Biochemist: What is the target, and where is its site?

Structural biologist: It is a bacterial HTH hxlR-type domain-containing protein, and the site spans several helices and loops. No binder here has been made or tested; structures and binding effects are all predictions.

Biochemist: The target sequence is MMNYLARRNLVHNCPLTATWAAIGGKWKMTIIYWLAETPRHFAALRRKLNDVSDGISEKVLTQQLSELVADGIITRRSTGAIPAPVVYSLSEYGNSVLPMLEAVKVWGARHLERTRAASGNAQGEMSCMAVRSLEDGLIIQR

The starting minibinder is SIETIFEFFLALYAALQEYFIAAKEELKKQGGEDDDELIEEIDEIQNEIDNEMKDNLDIFEKIYDIKQKEKQQ

Structure prediction before any mutation:
């Protein structure tokens, strides 16, 4: 039987939990998406985020970017010229997420098919309905 | 593509929630008092993930709309 510290470590050091902590939340995946497209300075990135949401404050965006930099997912570069706008880009490590996205996508699609086919999983109807409804909302309504 | 991002986020969400459900069931089988606090902590994490998923779906829909309009050019 594992002790409490080992069980707590299992919860908090799970690779899936670490992945969600690094790229989850309201803004981080969208930031990564826009930076995967092209490097951007702060104001341009904020405008992109504001176009697809109720808006992000400068304070919140600064915090999100600081966390992504601290996790090594993006880089912050000042060119040294004056005035020098700061440019954000996906790091080499951040770009390594792209192959992972494809692998998880393939696995997750298989899992959703198995869950739909198997039925009787102890998961609540809400969880299954939420996943199915979201897919239908994005795909079917187009 | 935004479809790939959406499918990835949905798959990650589903896998993580299943992981936490299984973890809570294993903790309940162990029956320790300290495990009740950990189960409550997992419930809070699951709720946060649910709320974050809902927020992201609104954003992904808007990105999808923008990208579809760009394709018309």
């Amino acid at each position: 039987m594992m002790n409490y510290l080992a069980r707590r470590n299992l919860v908090h050091n799970c690779p899936l939990t670490a992945t969600w902590a690094a790229i989850g939340g309201k803004w981080k995946m969208t930031i990564i998406y826009w930076l995967a497209e092209t490097p951007r300075h702060f104001a341009a990135l904020r405008r992109k985020l504001n176009d697809v949401s109720d808006g992000i404050s400068e304070k919140v965006l600064t915090q999100q970017l600081s966390e992504l930099v601290a996790d090594g997912i993006i880089t912050r570069r000042s060119t040294g010229a004056i005035p020098a706008p700061v440019v954000y880009s996906l790091s080499e490590y951040g770009n390594s997420v792209l192959p992972m996205l494809e692998a998880v996508k393939v696995w997750g699609a298989r899992h959703l098919e198995r869950t739909r086919a198997a039925s009787g999983n102890a998961q609540g109807e809400m969880s299954c309905m939420a996943v199915r409804s979201l897919e239908d909302g994005l795909i079917i309504q187009r | 593509s935004i479809e790939t991002i959406f499918e990835f986020f949905l798959a990650l969400y589903a896998a993580l929630q299943e992981y936490f459900i299984a973890a809570k069931e294993e903790l309940k089988k162990q029956g320790g008092e300290d495990d009740d606090e950990l189960i409550e902590e997992i419930d809070e994490i699951q709720n946060e993930i649910d709320n974050e998923m809902k927020d992201n779906l609104d954003i992904f829909e808007k990105i999808y709309d923008i990208k579809q309009k760009e394709k018309q050019q």

Is L16R+L38F+I63P+K67R a tighter or looser binder than the start?

Structural biologist: Far looser, by prediction. Originally, binder L16 in the first helix touches target L16 and W20, while I63 in the second meets target Y33, W34 and V52. The mutant cannot be placed reliably; a buried charge and a helix-breaking proline are plausible causes.

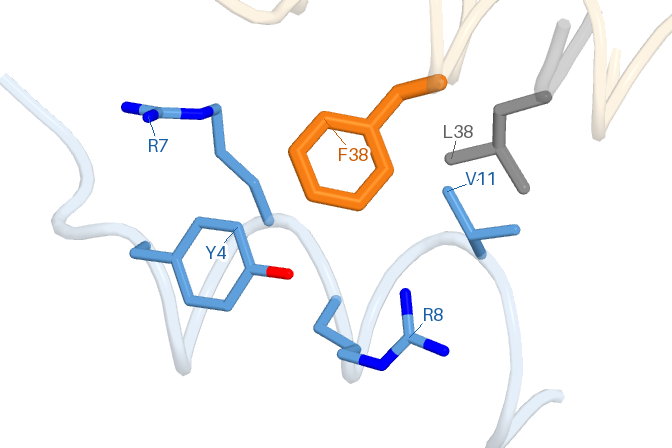
L38F is shown near target R7 and R8, with the old side chain gray, the new orange and target residues blue. In every panel, a dashed line is a polar contact in that particular model; only those that persist from model to model count as bonds in the text.

Biochemist: My colleague thinks A11G+L12V+L38F+I49G binds more poorly. Is that so?

Structural biologist: Yes, the prediction agrees. Binder V12 retains target T19 and W20, but G49 nearly loses W20. A glycine in each helix may also loosen the fold.

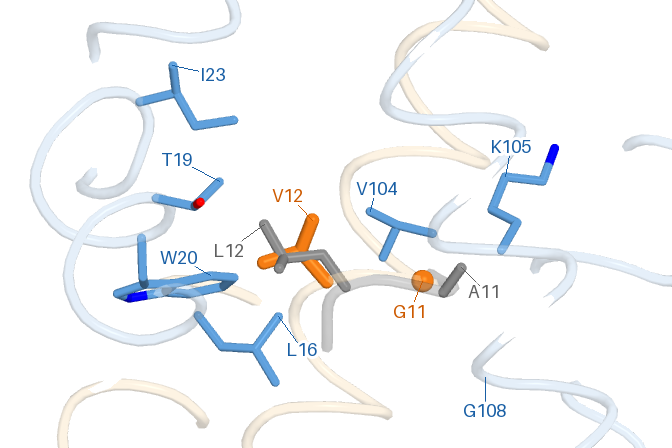
L12V and A11G appear with target T19, W20 and K105.

Biochemist: I2V+F6M would impair recognition. True?

Structural biologist: Not true; predicted recognition stays about level. Early in the first helix, V2 keeps target Y33, while position 6 lets go of target L138 and the binder shifts. The start remains the best design so far.

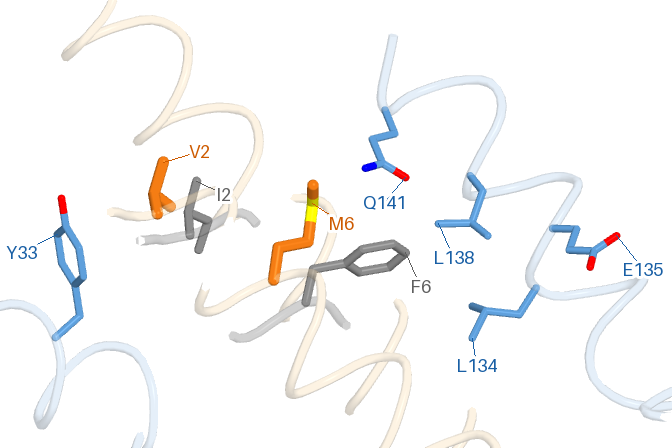
F6M and I2V appear with target Y33 and L138.

Biochemist: Does binding survive F9A+L10V+I49T+I59Y intact?

Structural biologist: No, modelled binding weakens greatly, with no dependable placement. Alanine may leave a hollow where binder F9 meets target W20 and M29, and tyrosine may crowd position 59's niche by target W27 and T30.

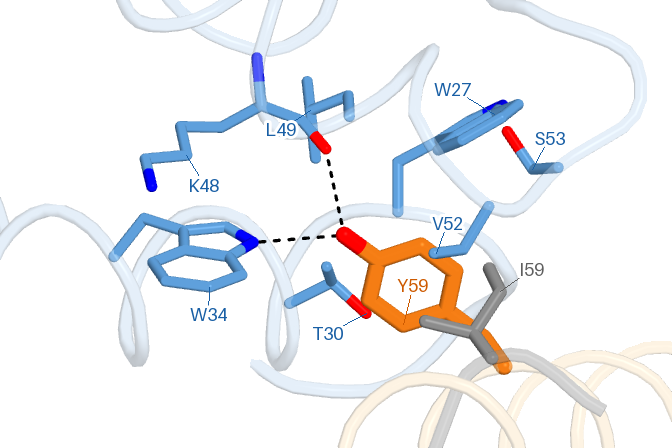
I59Y appears with target W27, T30 and V52.

Biochemist: Is E7R+L10R+E25R+K62M tighter or looser than the start?

Structural biologist: Looser, as computed. Binder R7 brings positive charge near target K105, and binder R10 gives up leucine's nonpolar contact with target V131. Either could hurt.

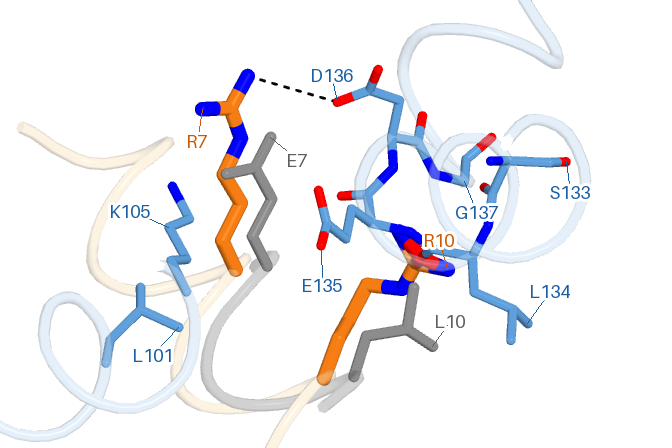
L10R and E7R appear with target K105 and L134.

Biochemist: My colleague expects poorer binding from Y13F+E52V+N56Y+I59M. Your opinion?

Structural biologist: Poorer is the prediction too. The placement is uncertain, but the replacements remove side chains that hydrogen-bond to the target: E52 to W20, and N56 to the G25 backbone.

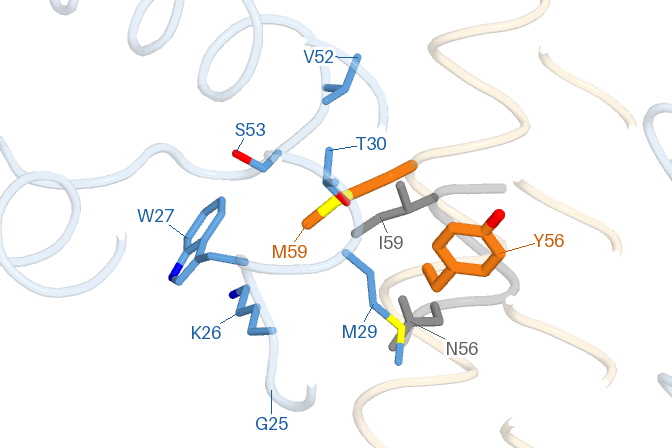
I59M and N56Y appear with target G25, K26 and W27.

Biochemist: E18Q+E25Q+E61K+I63Q would impair recognition. True?

Structural biologist: True, as modelled, and no reliable arrangement emerges. Of these binder positions, only 63 starts with steady target contacts, so I suspect polar glutamine suits its hydrophobic patch poorly.

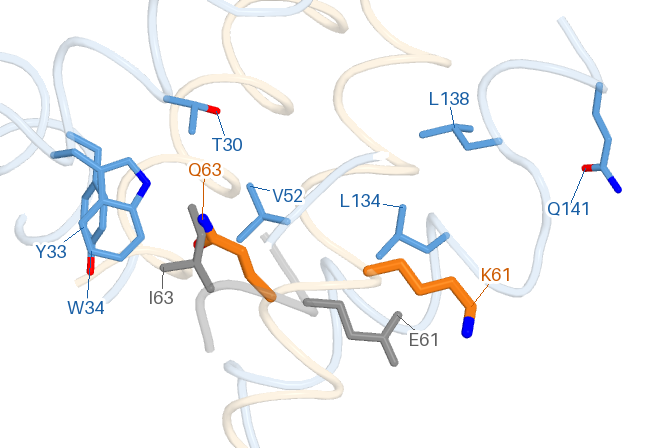
I63Q and E61K appear with target Y33, W34 and V52.

Biochemist: Does binding come through L16K+K62E intact?

Structural biologist: No, it is predicted to weaken. Binder K16 still lies against target L16 and W20, adding T17, and E62 keeps target V52. Charge beside nonpolar side chains may be the cost.

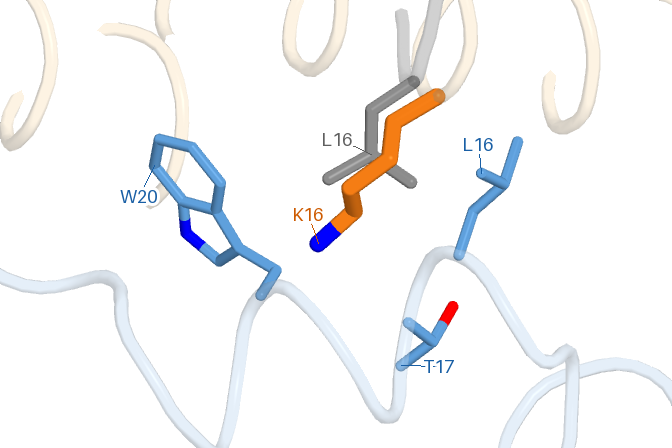
L16K appears with target L16, T17 and W20.

Biochemist: Is L16V+A23L tighter or looser than the start?

Structural biologist: Tighter in the prediction, making it the best design so far. The smaller V16 keeps target L16 but releases W20, while L23 reaches target L10 and V11, which alanine does not. Binder L12, A15 and F20 gain contacts too, suggesting a better seated first helix.

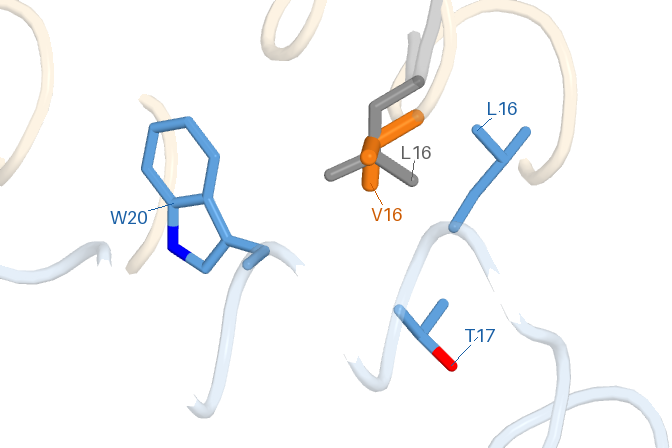
L16V appears with target L16, T17 and W20.

Biochemist: My colleague thinks adding I2V+F9L+L38Q+I66M weakens binding. Does it?

Structural biologist: No, computed binding strengthens, and these replacements carry forward. Binder L9 keeps target W20 and M29, and M66 rests on target W34 and V52, where isoleucine only grazes the surface. Q38 loses leucine's contacts, but the binder shifts, bringing M53 onto target W20 and F60 onto target M29. That added hydrophobic packing may explain the gain.

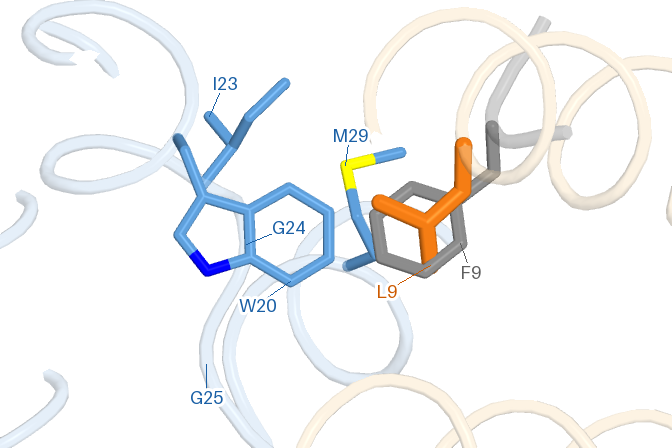
F9L appears with target W20, G24 and M29.

Biochemist: A11S+E48A+I49M+K62G would impair that design's recognition. True?

Structural biologist: True, and severely, by prediction. A48 forfeits a salt bridge to target R8, positions 48 and 49 both lose target Y4, and G62 hardly reaches target V52. The second helix seems to lose support in separate places.

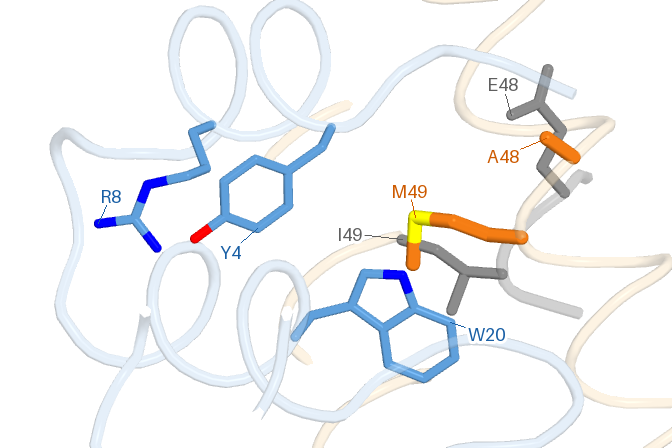
I49M and E48A appear with target Y4, R8 and W20.

Biochemist: Does binding survive T4I+L9Q+D43A+L57R?

Structural biologist: No, expected binding falls sharply. Q9 loses target W20, A43 loses a backbone hydrogen bond with target R142, and R57 leaves target E135. A polar group at hydrophobic position 9 is a likely contributor.

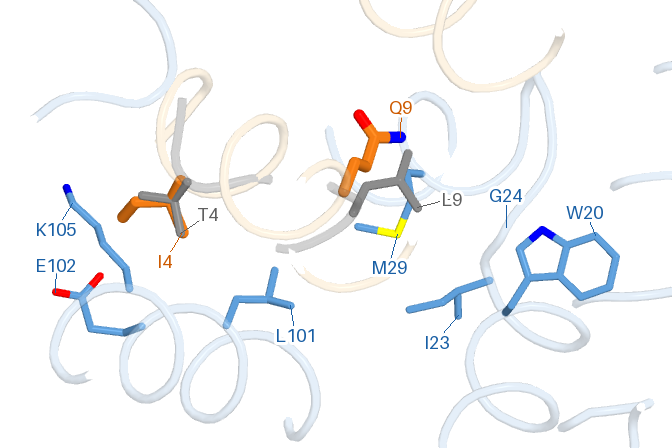
T4I and L9Q appear with target W20, M29 and L101.

Biochemist: Is I63E+K67I tighter or looser than the best design so far?

Structural biologist: Looser, as modelled. E63 keeps target W34 but loses Y33 and V52, while I67 gives up target Y33 and the salt bridge to E37. Charge and hydrophobicity seem better placed the original way round.

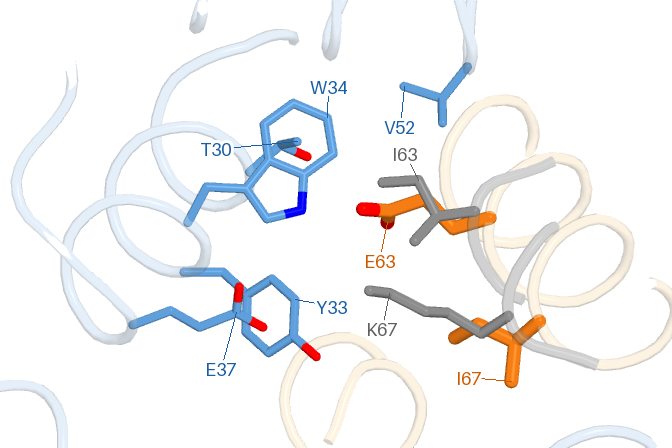
I63E and K67I appear with target Y33, W34 and E37.

Biochemist: Is L12V+F20L+E44D+E52W a poorer binder, as my colleague suspects?

Structural biologist: Yes, far poorer in the prediction. V12 loses target T19 and I23, L20 only brushes target T17, and the shorter D44 misses target R8. W52 finds new contacts but sacrifices glutamate's hydrogen bonds to target Y4 and W20. No single replacement can be blamed.

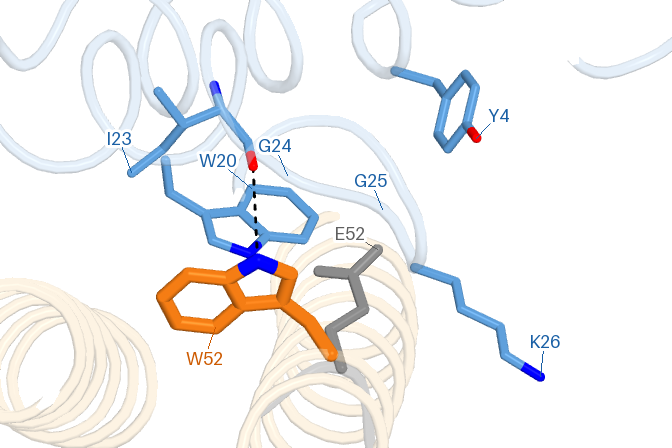
E52W appears with target Y4, W20 and G25.

Biochemist: E3K+L9Y+I45W+I49Y would impair recognition. True?

Structural biologist: True; computed recognition suffers greatly, despite new salt bridges such as K3 to target E135. The binder shifts, and its positions 9, 13 and 53 lose target W20, perhaps displaced by the bulky rings.

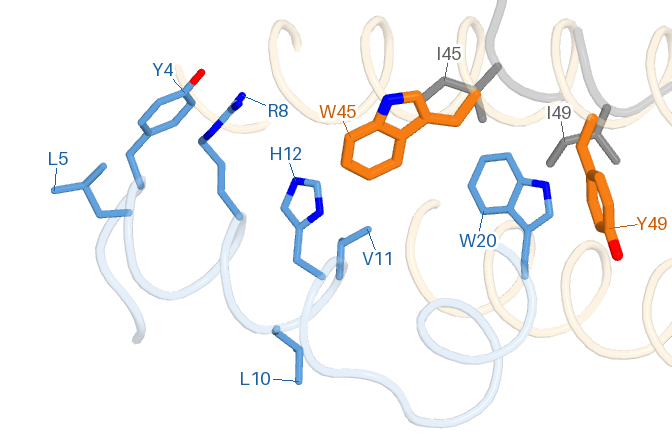
I45W and I49Y appear with target Y4, V11 and W20.

Biochemist: Does binding survive I5V+E7T+E41A+I49V intact?

Structural biologist: Yes, predicted binding is about unchanged, though the mutant is not kept. Salt bridges from binder E7 to target K105 and E41 to target R8 vanish, so they seem dispensable here. V49 still meets target W20.

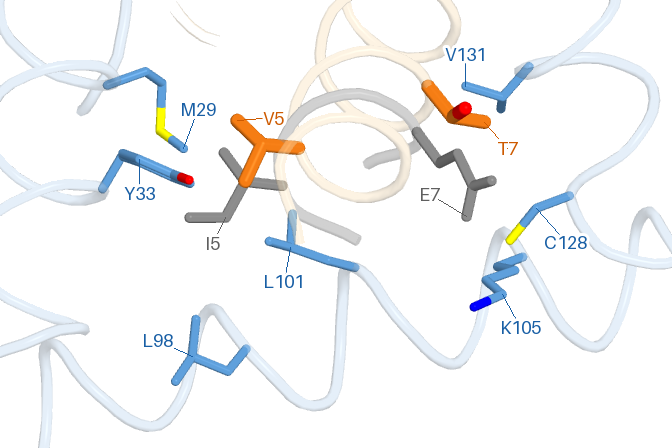
I5V and E7T appear with target M29, Y33 and K105.

Biochemist: Is I5V+F6M+A11L+E61S tighter or looser than the best design so far?

Structural biologist: Tighter, by prediction, so it carries forward. V5 and M6 touch the target less than before, and L11 has no steady contact, which hardly explains a gain. S61 may relieve repulsion from target E135, while binder E52 gains a hydrogen bond to the target's G25 backbone and F60 reaches target Y33.

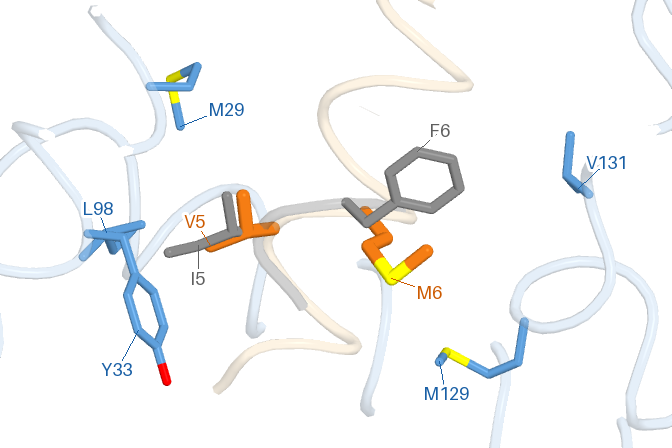
I5V and F6M appear with target M29, Y33 and M129.

Biochemist: My colleague expects adding F20K+I45L to weaken binding. Do you agree?

Structural biologist: Yes, the predicted loss is large. L45 keeps target L10, but binder positions 16, 19 and 20 all lose target T17. Lysine probably cannot stand in for the phenylalanine ring, although its effect is not isolated.

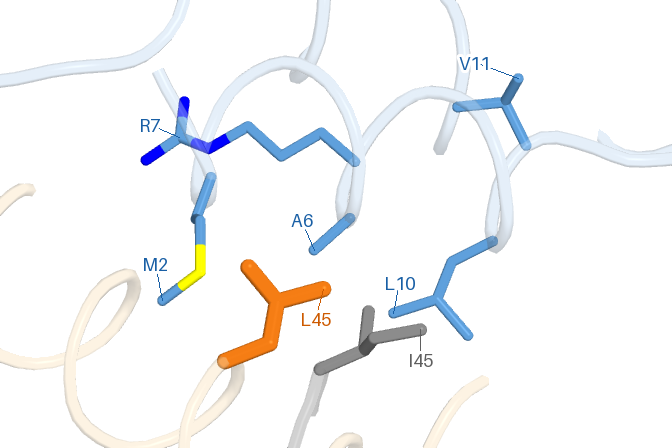
I45L appears with target R7, L10 and V11.

Biochemist: Which design is best overall?

Structural biologist: The one carrying I2V+I5V+F6M+F9L+A11L+L16V+A23L+L38Q+E61S+I66M, predicted to bind far better than the start, with a confidently modelled interface.

Its sequence is SVETVMEFLLLLYAAVQEYFIALKEELKKQGGEDDDEQIEEIDEIQNEIDNEMKDNLDIFSKIYDMKQKEKQQ

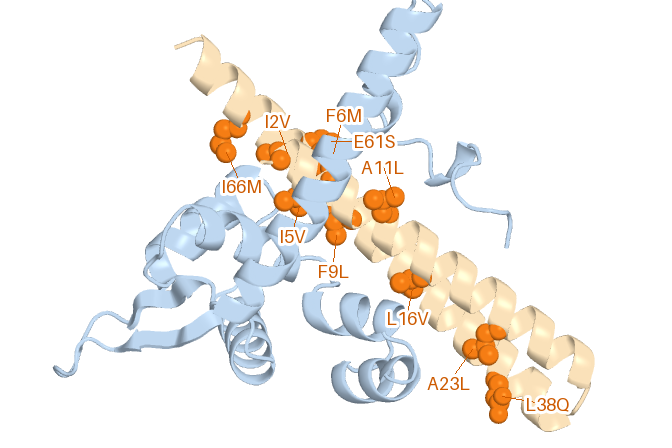
The final complex shows the target pale blue, the binder pale orange and side chains changed from the start as orange spheres.

Biochemist: What does this target want from a binder?

Structural biologist: The predictions favor a hydrophobic face across both helices, though grouped replacements leave individual roles inferred. On the first, that means leucines at 9 and 12 against target M29 and W20 respectively, valine at 16 against target L16, and phenylalanine at 20 beside target T17. On the second, they favor isoleucine or valine at 49 and methionine at 53 on target W20, with nonpolar 59, 60, 63 and 66 covering the patch around target Y33, W34 and V52.

They also favor keeping binder E52 and N56 for hydrogen bonds to the target's G25 backbone, and K67 opposite target E37. They disfavor charge at 16 or 20, polar side chains at 9 or 63, large aromatics at 45, 49 and 52, and glycine or proline within the helices.